# Designing a minibinder for an HTH gntR-type domain-containing protein

Target sequence: MNLDFSSEIPIYIQIAQSIEDGILNGILNEDEVIPSTTEISVKFKINPATVAKGFNLLVDEGIIYKRRGVGMFVSSGSKEKLIQKRKDKFYSNYIVSLIEEAKKLNISTADIIEMIRKGE

Starting binder sequence: PSFIEEWLAETSDPDERRKAASDLVDTLDDLLEEVKRALARQGEDNPELRAKRALTRSQRREVKAWLAAQ

Co-folded model of the target and the binder:
Amino acid sequence: MNLDFSSEIPIYIQIAQSIEDGILNGILNEDEVIPSTTEISVKFKINPATVAKGFNLLVDEGIIYKRRGVGMFVSSGSKEKLIQKRKDKFYSNYIVSLIEEAKKLNISTADIIEMIRKGE
Amino acid sequence: PSFIEEWLAETSDPDERRKAASDLVDTLDDLLEEVKRALARQGEDNPELRAKRALTRSQRREVKAWLAAQ
Repeated sequence: MNLDFSSEIPIYIQIAQSIEDGILNGILNEDEVIPSTTEISVKFKINPATVAKGFNLLVDEGIIYKRRGVGMFVSSGSKEKLIQKRKDKFYSNYIVSLIEEAKKLNISTADIIEMIRKGE
Repeated sequence: PSFIEEWLAETSDPDERRKAASDLVDTLDDLLEEVKRALARQGEDNPELRAKRALTRSQRREVKAWLAAQ
């Protein structure tokens, strides 16, 4: 987990993203327990409520689930759900910004396609 | 700005602010239970856990006072 306290992205968002990345990368597997709010709070010196806020985002989306008194766990199917969520947002999060910046720089669609092919 | 003011910074609707604060009290209660269990396992004298407990108690008090003023 890499947290950037100088970033404009709120810490609780970064915590949620780090857990998602762990699931997508196979570090955190289905039904696996994740580090507790207290453990993360102590390790990274973060307000426990801020950690809980990040976890609650994932609980609300069904990505992790709570067993009160036991801990937080990766929900069944979370990796597939996260992949689909990222795919559904790919155009709005990346392609729109790419096209807008290309227009500012007078980069044609044909040039963009060629740049993409070079990266293959 | 205070803990509760930062927590509610992006919520403007008064009913949503009260609901968020009420949910926060529930979250802080759960955190206090978690820290209590951690102290029982690791030793009641653990200074980092005692600090987290104290902070969480203070934040809970602040949020409840904020709710009462609404």

Nothing here is measured in a laboratory: all structures and outcomes are computed predictions.

## Helix 3 and outlying binder positions

Is the R41A/L55M mutant predicted to be a poorer binder than the starting design?

No, it is predicted to be equivalent. In the binder's helix 3, Met55 packs against the target's Asn47, whereas Leu55 only grazes Asn47 and Pro48. Binder position 41, in helix 2, has no lasting target contact as Arg or Ala. The starting design remains the parent sequence, which changes only when a mutant improves on it.

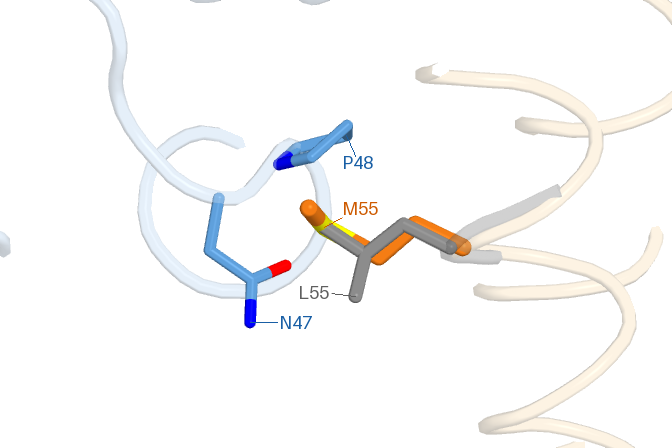
L55M beside the target's Asn47 and Pro48, with the old side chain in gray, the new one in orange and target residues in blue. Dashes in these pictures mark polar contacts in a single prediction; the text counts only contacts that most of the models share.

Does the P1M mutant outperform the parent sequence in predicted binding?

No, it underperforms, and the model cannot place it reliably on the target. Pro1, at the binder's N-terminus, has no steady target contact to lose, so the contacts do not explain this result.

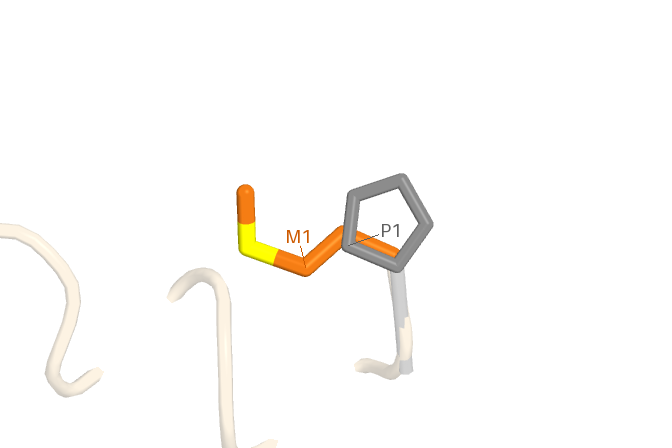
P1M overlaid on the parent's pose, with no target residue close enough to draw.

How does predicted affinity change with T11I and Q59E together?

It falls, and the binding pose becomes uncertain. The binder's Thr11 sits in a loop without steady target contact, while its Gln59, in helix 3, hydrogen-bonds to the target's Asn47. One replacement adds hydrophobicity and the other a negative charge, and this mutant cannot separate their effects.

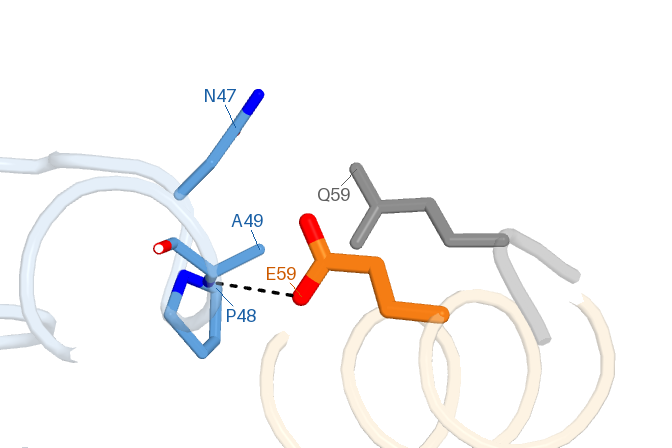
Q59E near the target's Asn47, Pro48 and Ala49.

## Helix 2 against the target's Thr37 and Thr38

Is the E34Y mutant predicted to be the better binder?

No, it is predicted to be worse, with no dependable pose. The binder's Glu34 packs against the target's Thr37 and Thr38 and hydrogen-bonds to both the side chain and the backbone of Thr38. A carboxylate is well suited to accepting these bonds, and a bulky tyrosine probably cannot reproduce their geometry.

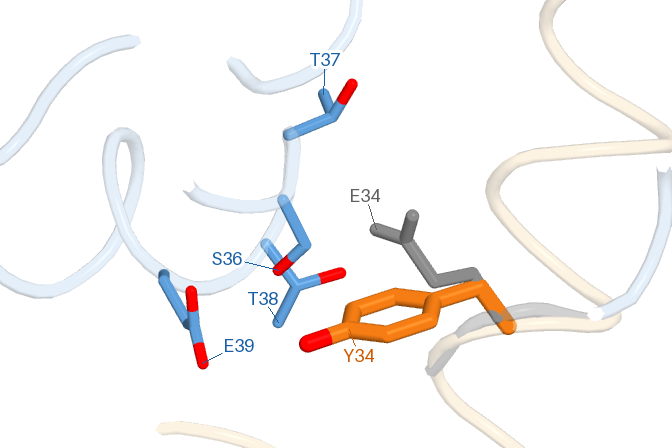
E34Y overlaid on the parent's pose, beside the target's Ser36, Thr37, Thr38 and Glu39.

Is the L31W mutant expected to bind more poorly than the parent sequence?

Yes, it is a poorer binder in the model, which finds no clear placement for it. The binder's Leu31 nestles against the target's Thr37, Pro48 and Ala52. These small side chains offer a largely nonpolar patch that suits leucine, and tryptophan's rigid double ring may be too large for the space.

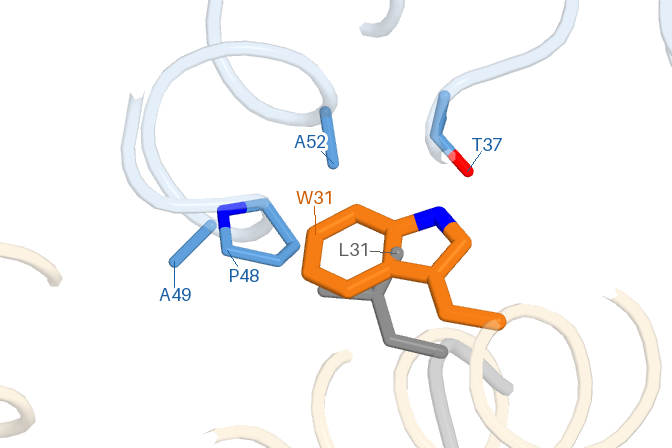
L31W among the target's Thr37, Pro48, Ala49 and Ala52.

## Around the target's Asn47 and Pro48

Does the L55I mutant outperform the parent sequence at binding in the model?

No, it underperforms, and its pose is unreliable. The binder's Leu55 only brushes the target's Asn47 and Pro48, so there is little contact to lose. Isoleucine is the same size but branches next to the backbone, which may suit helix 3 less well.

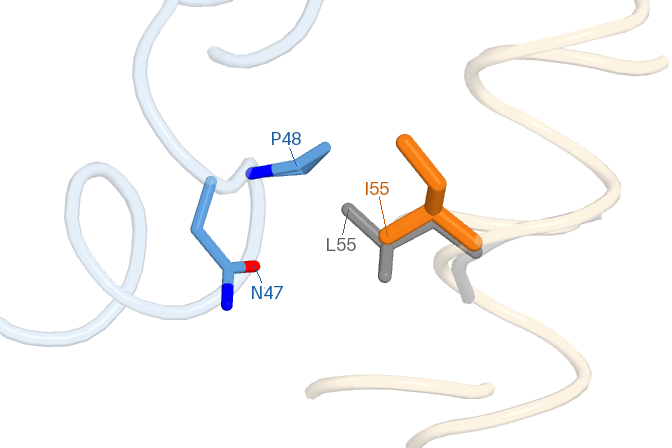
L55I overlaid on the parent's pose, near the target's Asn47 and Pro48.

What happens to predicted affinity with L31A?

It drops, and the model no longer settles on a pose. An alanine at binder position 31 is probably too short to cover the target's Thr37, Pro48 and Ala52 as leucine does. Taken with L31W, this suggests that the patch calls for a medium-sized hydrophobic side chain.

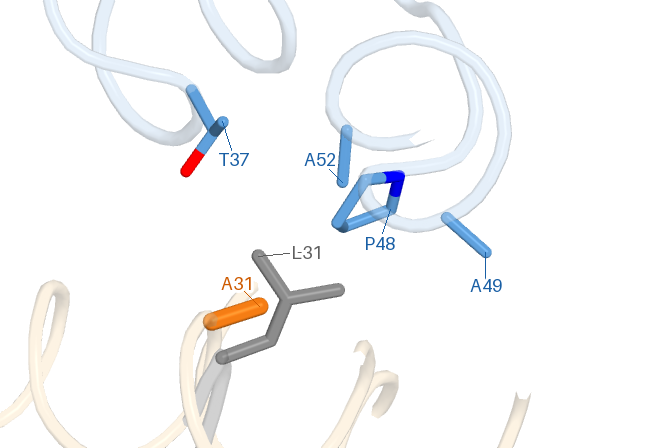
L31A facing the target's Thr37, Pro48, Ala49 and Ala52.

Is the L55M/Q59E mutant predicted to bind better than the parent sequence?

Yes, it is predicted to bind better, and it becomes the new parent sequence. The binder's flexible Met55 packs against the target's Asn47, which leucine hardly reaches, and its Glu59 keeps the hydrogen bond that glutamine makes to the same residue. The binder's Lys52 also gains a hydrogen bond to the backbone of the target's Ile46.

A charged acceptor beside closer packing may suit the amide of Asn47. Neither replacement can take the credit alone, however, and each appears above with a different partner and no gain.

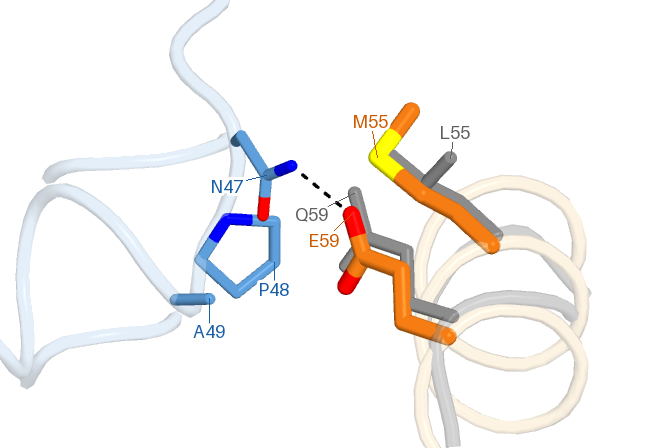
L55M and Q59E around the target's Asn47, Pro48 and Ala49.

## Helix 1 against the target's Ala49

Is the F3N mutant a poorer predicted binder than the parent sequence?

Yes, far poorer, and it has no trustworthy pose. The binder's Phe3 lays its ring against the target's Ala49. Alanine's methyl group offers nonpolar contact but no hydrogen bond, so a smaller, polar asparagine is likely a poor partner.

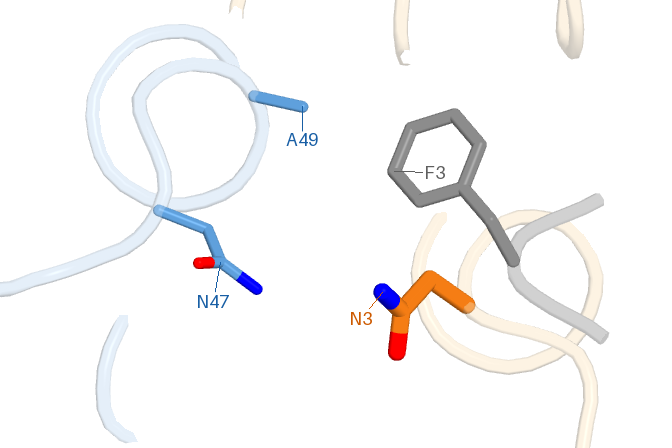
F3N near the target's Asn47 and Ala49.

Is the W7Y/M55N mutant expected to outperform the parent sequence at binding?

No, it underperforms by a wide margin, and its placement is uncertain. The binder's Trp7 packs against the target's Ala49 and Lys53, and its Met55 against the target's Asn47. Tyrosine has a smaller ring, and asparagine is shorter and more polar than methionine. Either replacement, or both, could loosen the packing.

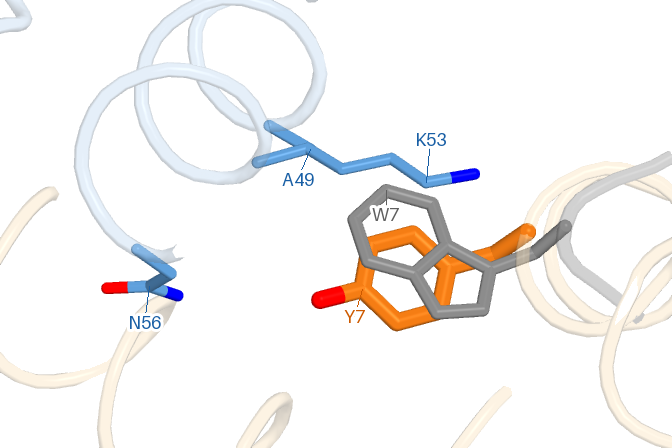
W7Y near the target's Ala49, Lys53 and Asn56.

How does F3A affect predicted affinity?

Predicted affinity falls sharply, and the model cannot position the binder with confidence. Alanine keeps binder position 3 nonpolar but removes the ring that covers the target's Ala49. Since asparagine also fares badly, the size of phenylalanine seems to matter.

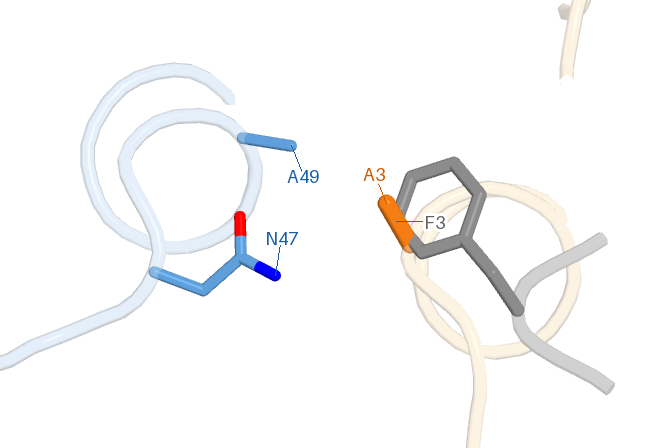
F3A near the target's Asn47 and Ala49.

## The binder's periphery and the target's Thr38, Ser41 and Val42

Is the L49T mutant predicted to be the stronger binder?

No, it is predicted to be far worse and lacks a reliable pose. The binder's Leu49, in helix 3, only skims the target's Thr38 and Val42, which hardly explains so large a loss. Threonine is smaller, more polar and less favorable in a helix, so it may disturb the binder's own structure.

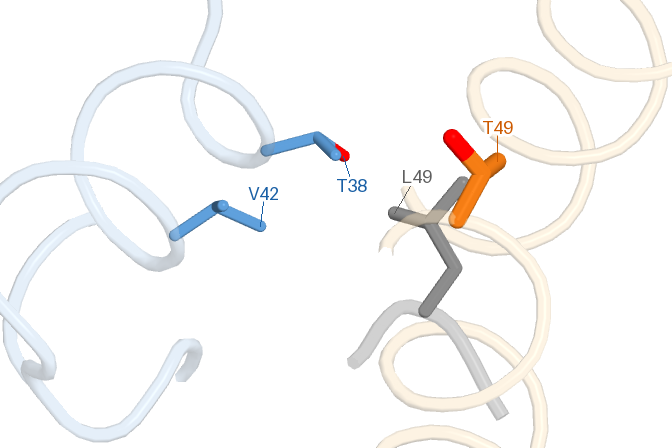
L49T near the target's Thr38 and Val42.

Is the R50Q mutant modelled as a poorer binder than the parent sequence?

No, it is modelled as a better one, and the replacement is carried into the parent sequence. Binder position 50, in helix 3, has no steady target contact as either arginine or glutamine. The replacement removes a positive charge, but the contacts give no reason for the gain.

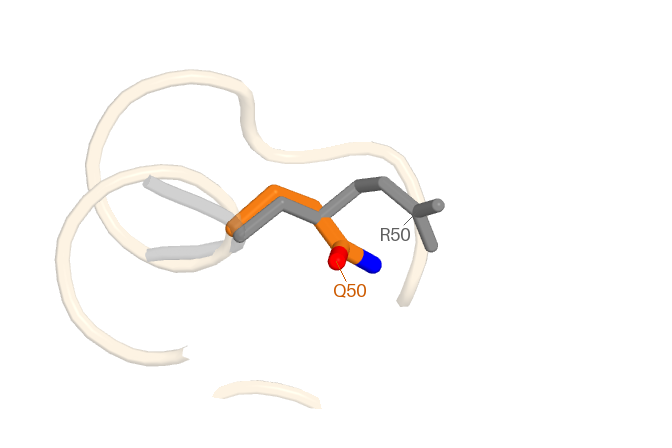
R50Q, with no target residue near enough to be shown.

Does P1M, made on this updated parent sequence, outperform it in predicted binding?

No, it underperforms again. Neither proline nor methionine at the binder's first position keeps in contact with the target. The predictions favor proline in both backgrounds, for reasons the interface does not reveal.

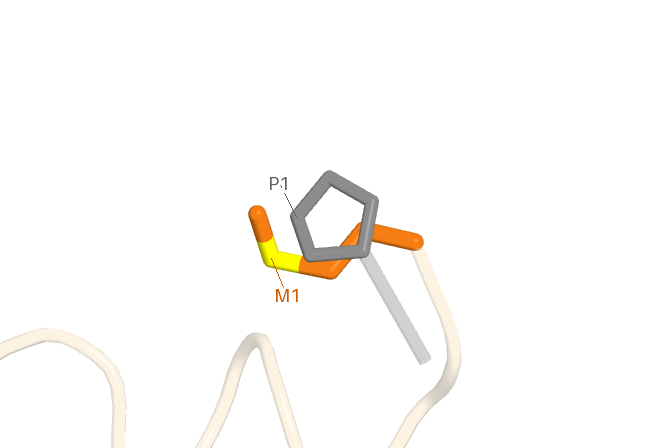
P1M, with no target residue within drawing range.

What change in predicted affinity follows from V35Y?

It falls steeply, and no convincing pose emerges. In the parent sequence, the binder's Val35 in helix 2 rests lightly against the target's Thr38. The much larger tyrosine may crowd that residue, perhaps disturbing its hydrogen bonds with the binder's neighboring Glu34.

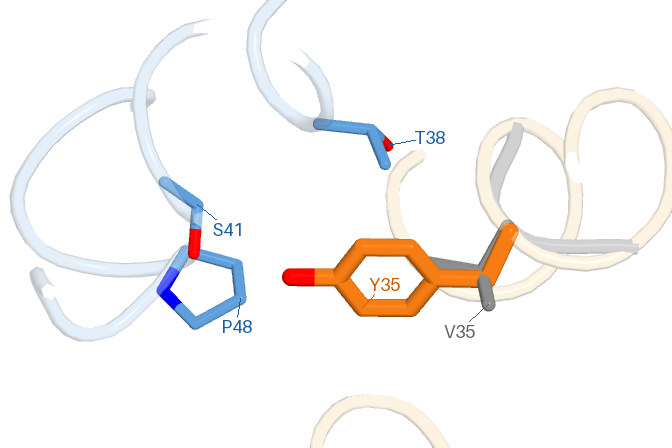
V35Y overlaid on the parent's pose, near the target's Thr38, Ser41 and Pro48.

Is the A38G mutant the better binder according to the model?

No, it is predicted to be much worse, with its pose in doubt. The binder's Ala38 makes only glancing contact with the target's Thr38. Glycine removes that methyl group and frees the backbone, so a less stable helix 2 seems a likelier cause than the lost contact alone.

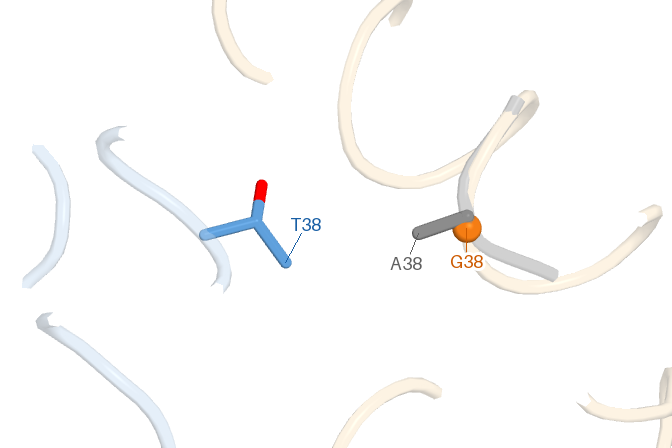
A38G beside the target's Thr38.

Is the K52N mutant predicted to bind more poorly than the parent sequence?

No, it is predicted to bind better, and the replacement is kept. The binder's Lys52, in helix 3, packs against the target's Ser41, Val42 and Pro48 and hydrogen-bonds to Ser41 and the backbone of Ile46. Asn52 retains only the hydrogen bond to Ser41, while the binder's Val35 now packs against the target's Thr38. The shorter, neutral side chain may let the helices sit more snugly while still satisfying the serine hydroxyl.

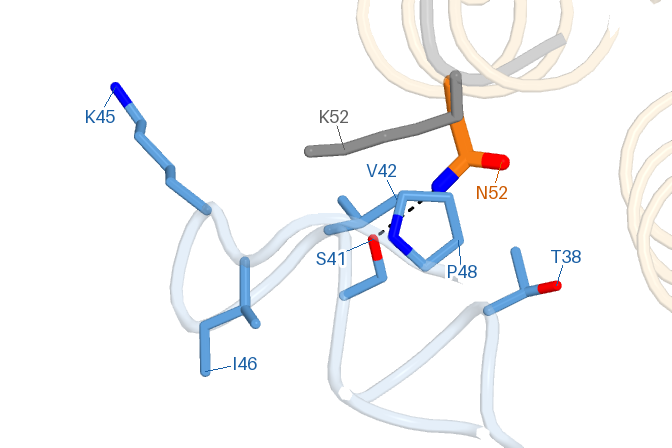
K52N among the target's Thr38, Ser41, Val42, Lys45, Ile46 and Pro48.

## What the target wants from a binder

The best design overall carries R50Q, K52N, L55M and Q59E. It is predicted to bind far better than the starting design, and its interface is modelled with confidence.

Final binder sequence: PSFIEEWLAETSDPDERRKAASDLVDTLDDLLEEVKRALARQGEDNPELQANRAMTRSERREVKAWLAAQ

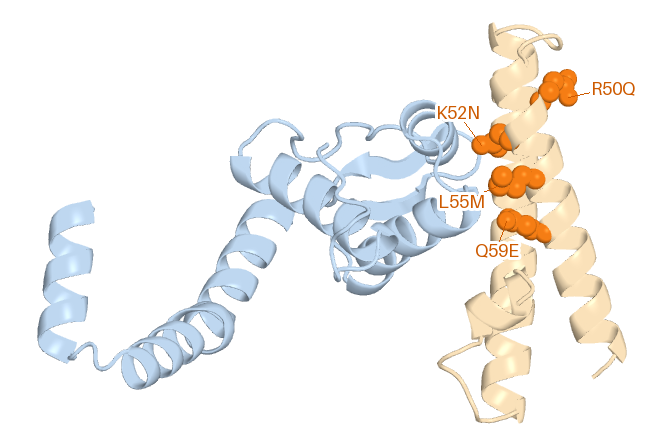
The final complex, with the target in pale blue, the binder in pale orange and side chains that differ from the start as orange spheres.

The predictions favor nonpolar packing of the right size: large aromatics at binder positions 3 and 7 over the target's Ala49, leucine at 31 against the target's Thr37, Pro48 and Ala52, and compact valine at 35 against the target's Thr38. Trp7 is replaced only in a double mutant, so its role is less certain.

For the polar sites, they favor the binder's Glu34 bonding to the target's Thr38, a short Asn52 bonding to the target's Ser41, and the pair of Met55 and Glu59 at the target's Asn47. The binder's Asp30 forms a salt bridge with the target's Lys66, and its Arg37 and Glu48 pack against the target's Gly69 and Val42 respectively, though no mutant tests these positions.

The predictions disfavor shrinking the binder's Phe3 or Leu31 and putting bulky rings at 31, 34 or 35. They also disfavor residues that suit helices less well, namely glycine at 38, threonine at 49 and isoleucine at 55. Even without steady target contact, they prefer proline to methionine at binder position 1 and glutamine to arginine at 50.